# Editing a minibinder against a Microlunatus HPt domain

The binder covers a mostly helical surface of an HPt domain-containing protein from Microlunatus, where hydrophobic side chains lie among arginines and other polar residues. All structures and binding outcomes here are computed predictions, not experimental measurements.

Target sequence: MPEVHGRNTAAEKELRALCSALHLDAPVVRRFIGDYLRLLQFRLDRIDRDLSNGDVPAAAVGLLSLATSSSMLGATDVAEAADQLRRQAAAGDLAAVAEGLSALVQRAHAAELRLVRMESVETWGARPGHTAPGCTA

Starting binder, a three-helix design of 67 residues: MTLKEKYLKKLGEIISIEQFEEIFKELGEMLKEAEEKPNKNPDEIEAIKSMKEFLKELYKEFKKAKQ

Co-folded model of the target and the binder:
Amino acid sequence: MPEVHGRNTAAEKELRALCSALHLDAPVVRRFIGDYLRLLQFRLDRIDRDLSNGDVPAAAVGLLSLATSSSMLGATDVAEAADQLRRQAAAGDLAAVAEGLSALVQRAHAAELRLVRMESVETWGARPGHTAPGCTA
Amino acid sequence: MTLKEKYLKKLGEIISIEQFEEIFKELGEMLKEAEEKPNKNPDEIEAIKSMKEFLKELYKEFKKAKQ
């Protein structure tokens, strides 16, 4: 029979790969994913504000922090967009900064969709226990 | 090379000591702002604290590996 829920299998594989890369158990990695997702819009808003105020050094700190957190979670497209925006801001090119911020937001949204699915891997209803199955290497 | 050594080498290629310090600085400022809001969001505050603790533990392991 064809597998109807194969998309959840892809999220499980991604989560296992991330757990392996970080040497951490799934509950810890899911906690980190959740923290990243809850802070993502706050970080983007702060970057937007700093750039709008012309405070390039402050924006660079936020962009570096976002790029690093994103790299840890395998969201390399977000990290690359953040690095590009940091360079565009340093160059003082207002049109490039506007485009770079838009690209960063688009990449963050795409990463958000993937990360939400990875965070949700253990939410299907296994009835016998309240302890989620561990992420095993 | 062991799996732990491969992981620490990969982390060192992505993150320097200075970048860890910048992240801690940003998270500290975010926490201060979140705690000063009149209508505090407990989920935001908890997420910031949780991320700080996670990264603090990772930083300790990273520094040990460099000794």
């Amino acid at each position: 029979m064809p597998e109807v829920h194969g998309r959840n299998t892809a999220a499980e594989k991604e989560l296992r790969a991330l757990c392996s890369a970080l040497h951490l158990d799934a509950p810890v990695v899911r906690r980190f994913i959740g923290d990243y997702l809850r802070l993502l819009q706050f970080r983007l808003d702060r970057i937007d504000r700093d750039l709008s105020n012309g405070d390039v050094p402050a924006a660079a700190v936020g962009l570096l922090s976002l790029a690093t957190s994103s790299s840890m979670l395998g969201a390399t497209d977000v990290a690359e967009a953040a690095d590009q925006l940091r360079r565009q801001a340093a160059a003082g090119d207002l049109a490039a900064v506007a485009e770079g911020l838009s690209a960063l937001v688009q990449r963050a949204h795409a990463a958000e969709l993937r990360l939400v699915r990875m965070e949700s891997v253990e939410t299907w209803g296994a009835r016998p226990g309240h302890t989620a199955p561990g992420c095993t290497a | 090379m062991t799996l732990k050594e491969k992981y620490l080498k990969k982390l060192g290629e992505i993150i320097s000591i200075e970048q860890f310090e910048e992240i801690f600085k940003e998270l500290g400022e975010m926490l201060k702002e979140a705690e000063e809001k009149p209508n505090k969001n407990p989920d935001e505050i908890e997420a910031i604290k949780s991320m700080k603790e996670f990264l603090k533990e990772l930083y300790k392991e990273f520094k040990k590996a460099k000794q």

At the start, binder helix 1 meets the target around Leu22 and His23. Helix 2 lies against target Arg43, Arg46, Ser65 and Thr68, while helix 3 covers target Phe32, Asp35, Leu39, Phe42 and Met72. Each candidate is made by editing the best design so far, and edits always refer to the binder.

## 1. M30D

Binder Met30, in helix 2, rests against target Arg43 and Arg46. Does M30D compromise predicted binding?

Result: Yes, and the starting design stays. The candidate cannot be placed reliably on the target. Although aspartate complements arginine's charge, methionine's long nonpolar side chain probably fits better along the arginine stems.

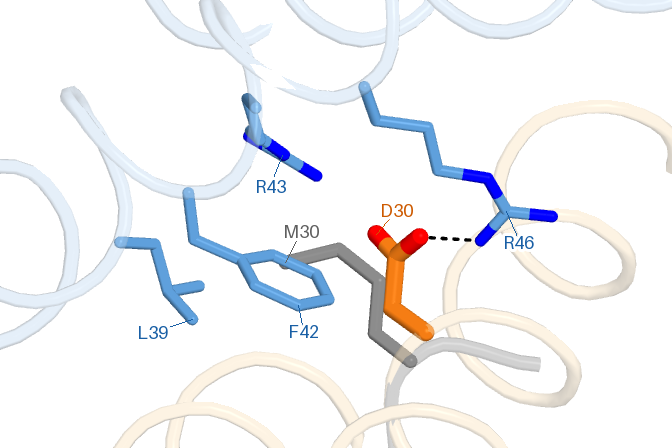
M30D near target Leu39, Phe42, Arg43 and Arg46, with the old side chain gray, the new one orange and target residues blue. Throughout, dashed lines are the polar contacts of just the one model drawn; a bond that most other predictions lack is treated as absent in the text.

## 2. E33K

Binder Glu33, in helix 2, forms a salt bridge with target Arg46. Which way does predicted affinity move with E33K?

Result: Downward, so the edit is dropped. Lys33 finds no lasting partner, and binder Ile15 loses target Met72. Lysine likely replaces attraction to the arginine with repulsion.

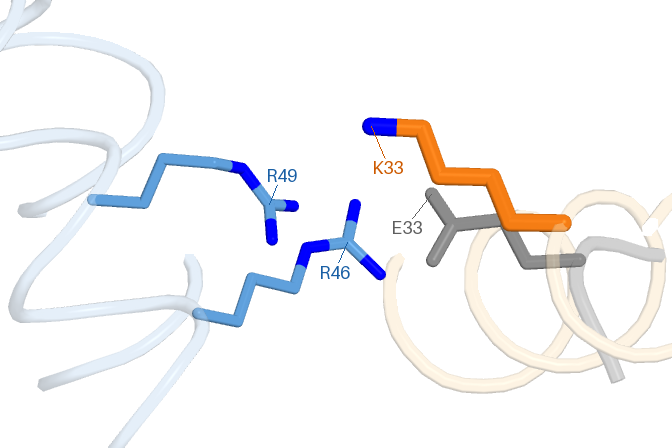
E33K near target Arg46 and Arg49.

## 3. L3R/M30V/E33K/F54I

Binder Leu3 (helix 1) grazes target His23, and Phe54 (helix 3) sits against target Leu24, Val28 and Phe32. Binder Met30 and Glu33 hold their arginine contacts. Do these edits leave modelled binding better or worse?

Result: Far worse, and none is kept. No dependable bound arrangement emerges. E33K is already unfavorable alone, and shrinking two hydrophobic side chains may add to the cost.

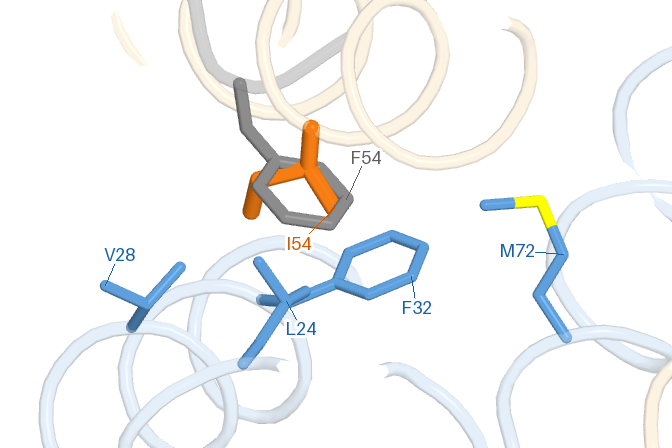
F54I near target Leu24, Val28, Phe32 and Met72.

## 4. M51D

Binder Met51, in helix 3, contacts target Phe32, Asp35, Tyr36 and Leu39, with a backbone hydrogen bond to Asp35. Is M51D a good or bad idea for binding?

Result: A good one, as predicted affinity rises, and this becomes the best design so far. Asp51 sits near the like charge of target Asp35, so its own contacts do not explain the gain. Elsewhere, binder Lys6 gains target His23, binder Tyr7 trades target Ala21 for Leu24 and Met72, and binder Ile15 and Phe20 leave Met72.

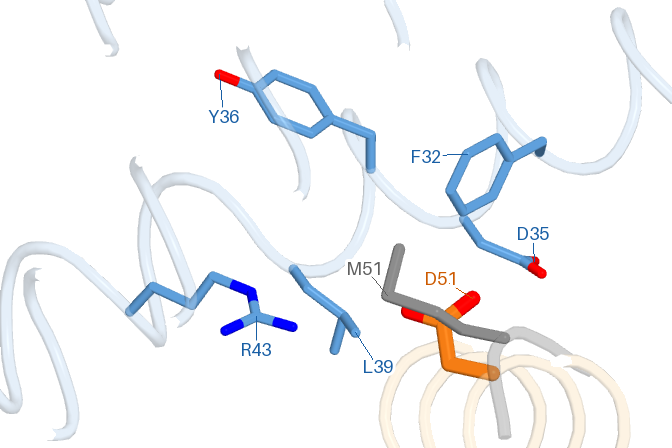
M51D near target Phe32, Asp35, Tyr36, Leu39 and Arg43.

## 5. E22K/L27K/A34R/S50N

In binder helix 2, Glu22 brushes target Val61 and Leu64, Leu27 brushes target Arg43, and Ala34 meets target Phe42. Binder Ser50 (helix 3) hydrogen-bonds to target Asp35. Would skipping this candidate mean missing a better binder?

Result: No, predicted binding falls sharply, so it is dropped. Its placement is uncertain, but added positive charge plausibly suits this arginine-rich surface poorly.

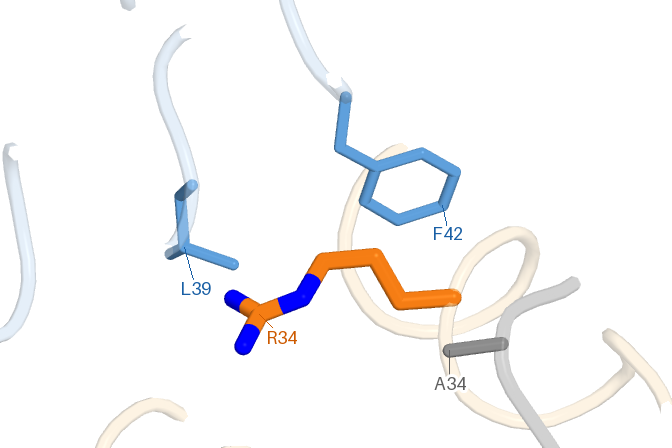
A34R, overlaid on the earlier design's pose, near target Leu39 and Phe42.

## 6. E22Y/E29Q/E33P/D51P

In binder helix 2, Glu22 skims target Val61 and Leu64, Glu29 skims target Arg46, and Glu33 touches target Phe42 while pairing with Arg46 and Arg49. Binder Asp51 neighbors target Asp35. Do these edits compromise computed binding?

Result: Yes, severely, and they are discarded. The model settles on no reliable complex. Prolines may disrupt both helices, besides removing the salt bridges of Glu33.

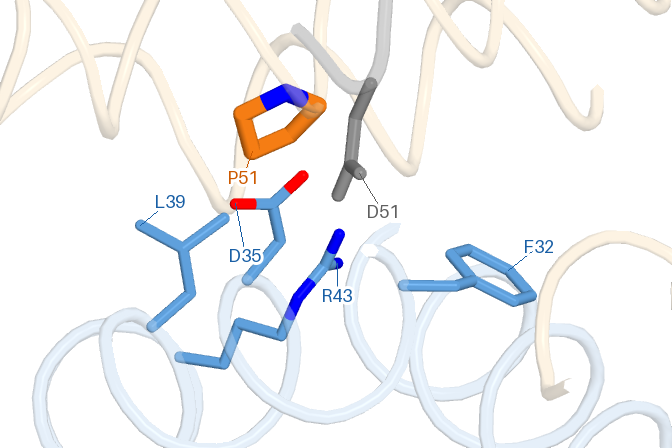
D51P, overlaid on the earlier design's pose, near target Phe32, Asp35, Leu39 and Arg43.

## 7. Y7S/I14V/E26T/S50Q

In binder helix 1, Tyr7 contacts target Leu22, Leu24 and Met72, and Ile14 contacts target Thr68 and Met72. Binder Glu26 (helix 2) pairs with target Arg46 and touches Val61, while binder Ser50 hydrogen-bonds to target Asp35. Where does expected affinity go?

Result: Steeply downward, so nothing carries forward. The new contacts cannot be read with confidence. Reduced hydrophobic bulk and a lost negative charge may both contribute.

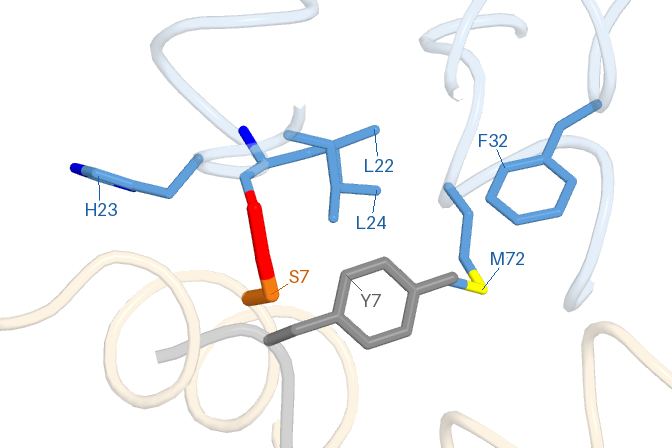
Y7S near target Leu22, His23, Leu24, Phe32 and Met72.

## 8. E44D

Binder Glu44, in helix 3, lies against target Leu39 and Phe42. Does E44D leave predicted binding better or worse?

Result: Worse, so glutamate stays. Asp44 instead forms a salt bridge with target Arg38, while binder Lys6 and Tyr7 lose target His23 and Leu24, respectively. The new ion pair apparently fails to repay the lost packing.

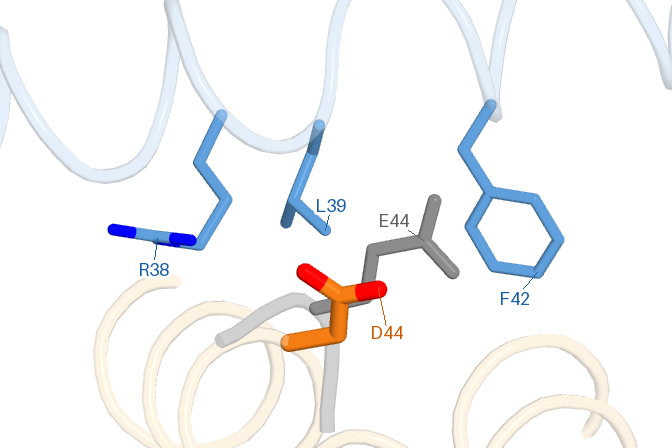
E44D near target Arg38, Leu39 and Phe42.

## 9. Y7F/I14F/L27Q/L55F

Binder Tyr7 touches target Leu22, Leu24 and Met72, and binder Ile14 touches target Thr68 and Met72. Binder Leu27 grazes target Arg43, and Leu55 (helix 3) has no stable contact. Are these edits a good or bad idea?

Result: Good, since computed affinity rises, and all four carry forward. Phe7 retains target Leu22 and Met72, Phe14 brushes target Ser71, and Gln27 has no lasting contact. Phe55 reaches target Phe32, and binder Phe54 gains target Met72. Fuller aromatic packing may help, though no single edit can be credited.

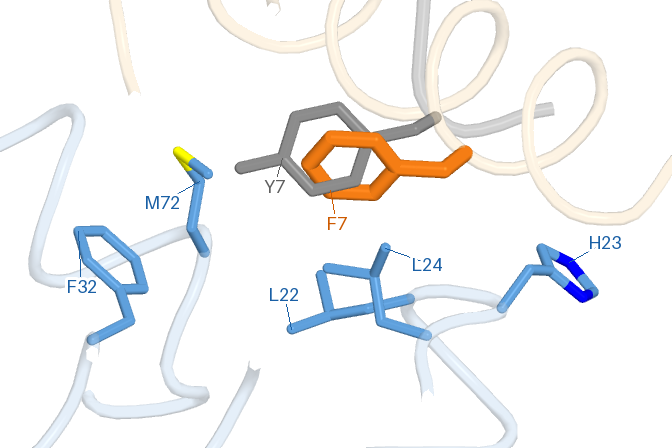
Y7F near target Leu22, His23, Leu24, Phe32 and Met72.

## 10. M30D

Binder Met30 now lies against target Phe42 as well as Arg43 and Arg46. Would passing over M30D here mean missing a better binder?

Result: No, modelled binding drops greatly, and methionine stays. Asp30 touches target Phe42 and pairs with Arg46, but binder Glu33 loses both partners and binder Ala34 loses Phe42. Aspartate may compete with Glu33 while offering less nonpolar surface.

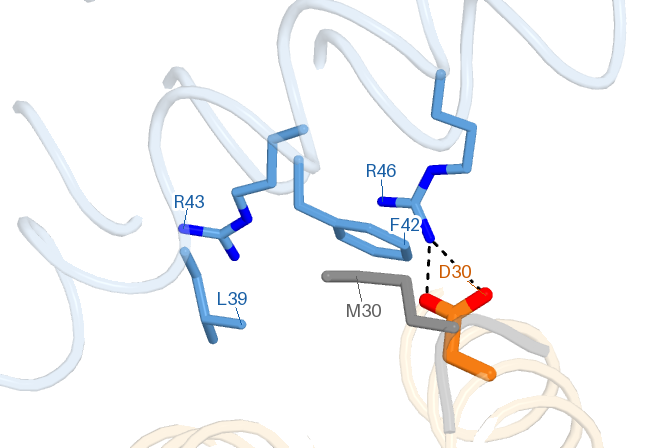
M30D near target Leu39, Phe42, Arg43 and Arg46.

## 11. L3F

Binder Leu3 rests on His23, in a target loop. Does L3F compromise predicted binding?

Result: No, it roughly matches the best design so far, which is retained. Phe3 meets the same histidine, suggesting that the ring adds little.

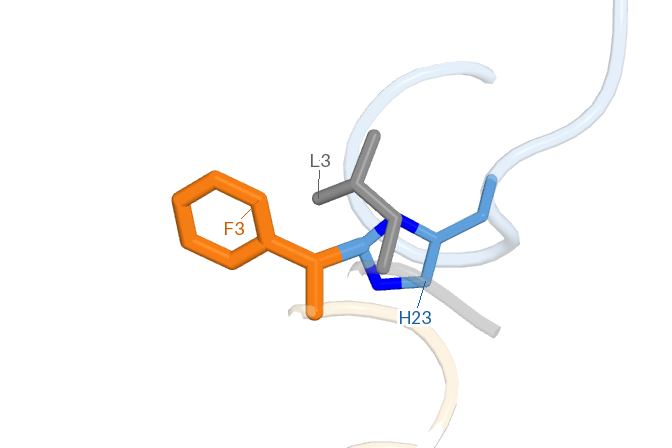
L3F near target His23, with the old binder overlaid on the new pose.

## 12. I15T/E29L/E33A/F54L

Binder Ile15, in a loop, touches target Thr68, and binder Glu29 skims target Arg46. Binder Glu33 engages target Phe42, Arg46 and Arg49, while binder Phe54 covers target Leu24, Phe32 and Met72. Which way does computed affinity move?

Result: Far downward, and the edits are dropped. Thr15 only grazes target Thr68 and Met72, Leu29 and Ala33 lack steady partners, and Leu54 meets target Arg31 and Phe32. Lost salt bridges and thinner hydrophobic coverage probably both matter.

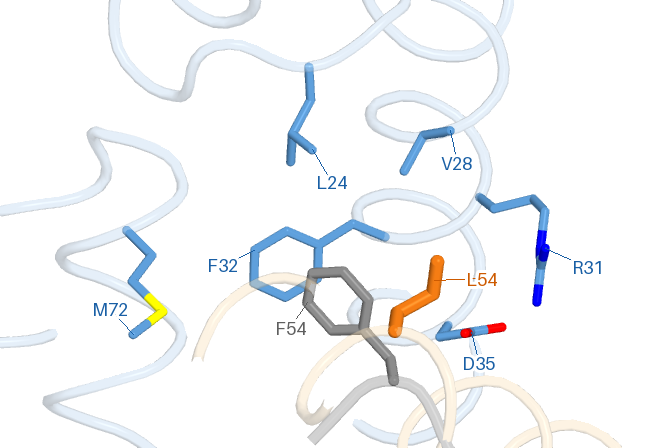
F54L near target Leu24, Val28, Arg31, Phe32, Asp35 and Met72.

## 13. K6H/E26D/E33A/E44S

Binder Lys6 (helix 1) has no stable contact. Binder Glu26 pairs with target Arg46, touches Val61 and Gly62, and hydrogen-bonds to Ser65. Binder Glu33 and Glu44 touch target Phe42, with Glu33 also bridging target Arg46 and Arg49. Is predicted binding better or worse after these edits?

Result: Much worse, so none is kept. His6 remains unengaged, and Asp26 keeps only target Arg46 and Val61. Ala33 and Ser44 merely brush target Phe42 and Leu39, respectively, and binder Lys37 and Ile48 lose Phe42. The shorter side chains likely lack the necessary reach, and Ala33 cannot form salt bridges.

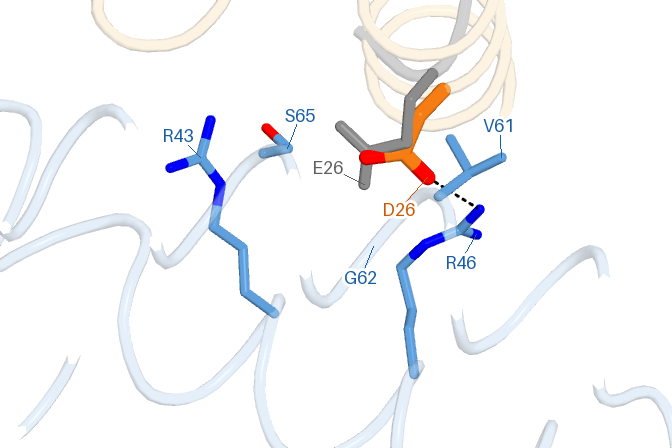
E26D near target Arg43, Arg46, Val61, Gly62 and Ser65.

## 14. F24L

Binder Phe24, in helix 2, makes no persistent target contact. Is F24L a good or bad idea for binding?

Result: A good one, with higher predicted affinity, and it carries forward. Leu24 has no steady target partner either, though binder Asp51 gains packing and a backbone hydrogen bond with target Asp35. The effect may be indirect, through how the binder's helices settle together.

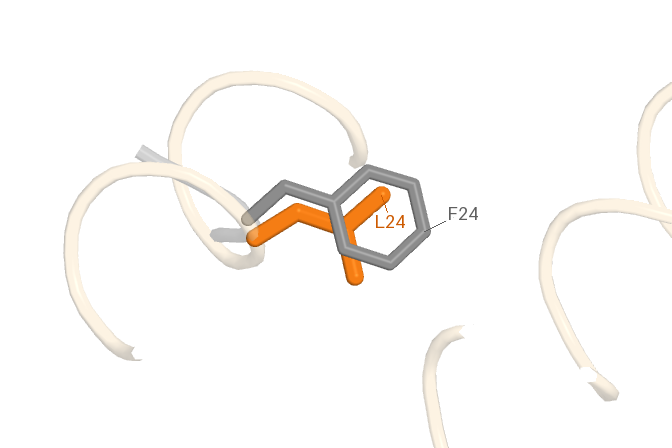
F24L, with no target residue close enough to be drawn.

## 15. I48L

Binder Ile48, in helix 3, sits against target Leu39 and Phe42. Would leaving out I48L mean missing a better binder?

Result: No, expected binding is about the same, and isoleucine stays. Leu48 keeps both partners, so either hydrophobic shape seems to fit. A new backbone hydrogen bond between binder Leu3 and target His23 brings no evident gain.

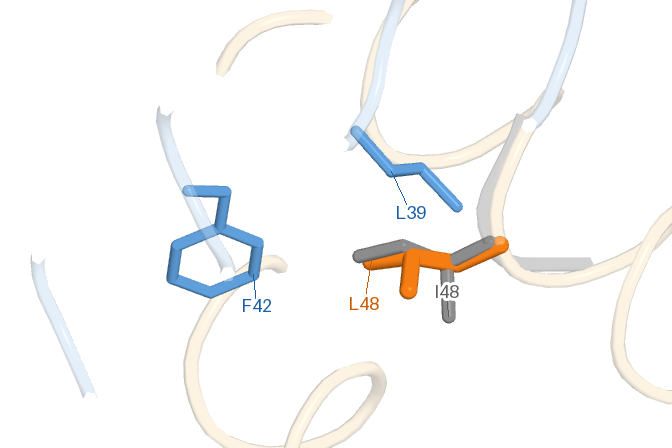
I48L near target Leu39 and Phe42.

## 16. F7Q/D43L/F54M/F55Y

Binder Phe7 contacts target Leu22, His23 and Met72, and binder Asp43 (helix 3) grazes target Arg38. Binder Phe54 and Phe55 share target Phe32 and Met72, with Phe54 also reaching target Leu24 and Val28. Do these edits compromise modelled binding?

Result: Yes, and they are set aside. Gln7 only skims target Leu22 and Met72, Leu43 still grazes target Arg38, and Met54 keeps just target Phe32. Tyr55 moves to target Thr68 and hydrogen-bonds to Ser69. That bond probably cannot offset the reduced hydrophobic packing.

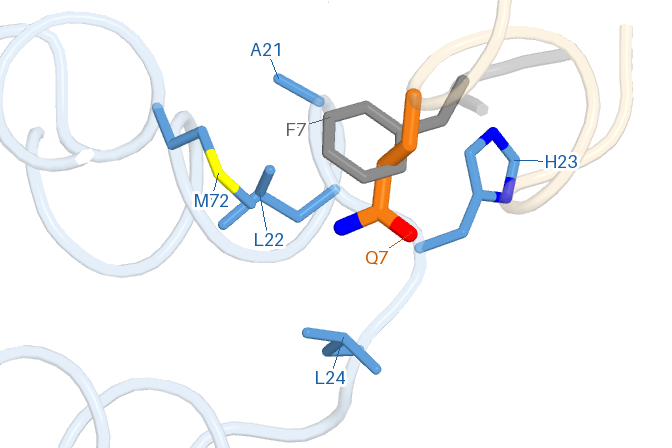
F7Q near target Ala21, Leu22, His23, Leu24 and Met72.

## 17. K4Y/I15Y/E33A/S50N

Binder Lys4 (helix 1) brushes target His23, and binder Ile15 touches target Leu64. Binder Glu33 engages target Phe42, Arg46 and Arg49, while binder Ser50 hydrogen-bonds to target Asp35. Where does predicted affinity go?

Result: Sharply downward, so the edits are dropped. The binder shifts, with Tyr4 touching target Leu22 and making a backbone hydrogen bond to Ala21. Tyr15 keeps target Leu64, Ala33 has no stable partner, and Asn50 only grazes target Arg31 and Asp35. The lost polar interactions likely outweigh the gains.

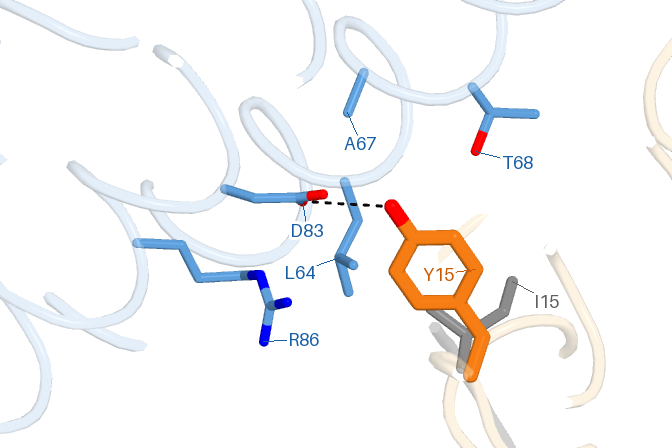
I15Y near target Leu64, Ala67, Thr68, Asp83 and Arg86, with the old binder overlaid on the new pose.

## What does this target want from a binder?

The overall best is candidate 14, carrying Y7F/I14F/F24L/L27Q/M51D/L55F. It is predicted to bind far better than the start, with a confidently modelled interface.

Final sequence: MTLKEKFLKKLGEFISIEQFEEILKEQGEMLKEAEEKPNKNPDEIEAIKSDKEFFKELYKEFKKAKQ

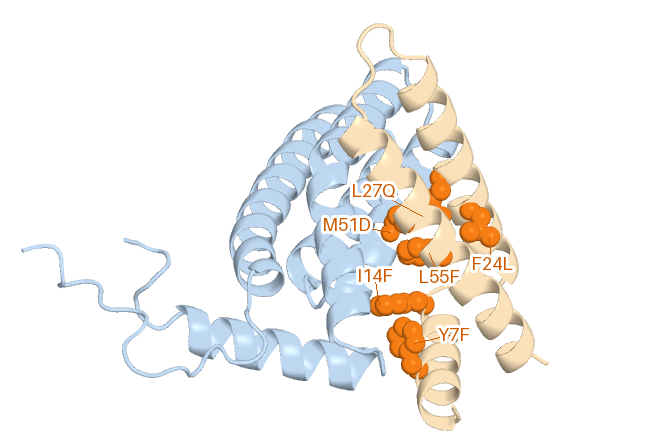
The final complex, with the target pale blue, the binder pale orange and side chains that differ from the start as orange spheres.

The predictions favor phenylalanines at binder positions 7, 54 and 55, covering the hydrophobic patch of target Leu22, Leu24, Phe32 and Met72, although these positions are only edited in groups. Binder position 48 accepts isoleucine or leucine against target Leu39 and Phe42, and position 3 accepts leucine or phenylalanine against target His23.

Around target Phe42 and the neighboring arginines, they favor methionine at binder position 30 and glutamates at 33 and 44, combining packing with complementary charge. Grouped edits also suggest keeping binder Glu26 for target Arg46 and binder Ser50 for target Asp35.

Binder Leu24 and Asp51 each improve predicted binding for less obvious reasons. In the final model, Asp51 forms a salt bridge with target Arg43, which may offset its closeness to target Asp35.

The predictions argue against adding positive charge opposite the arginines, placing proline in the contacting helices, thinning the aromatic cover, or exchanging binder Met30 or Glu44 for aspartate, even when a new salt bridge results.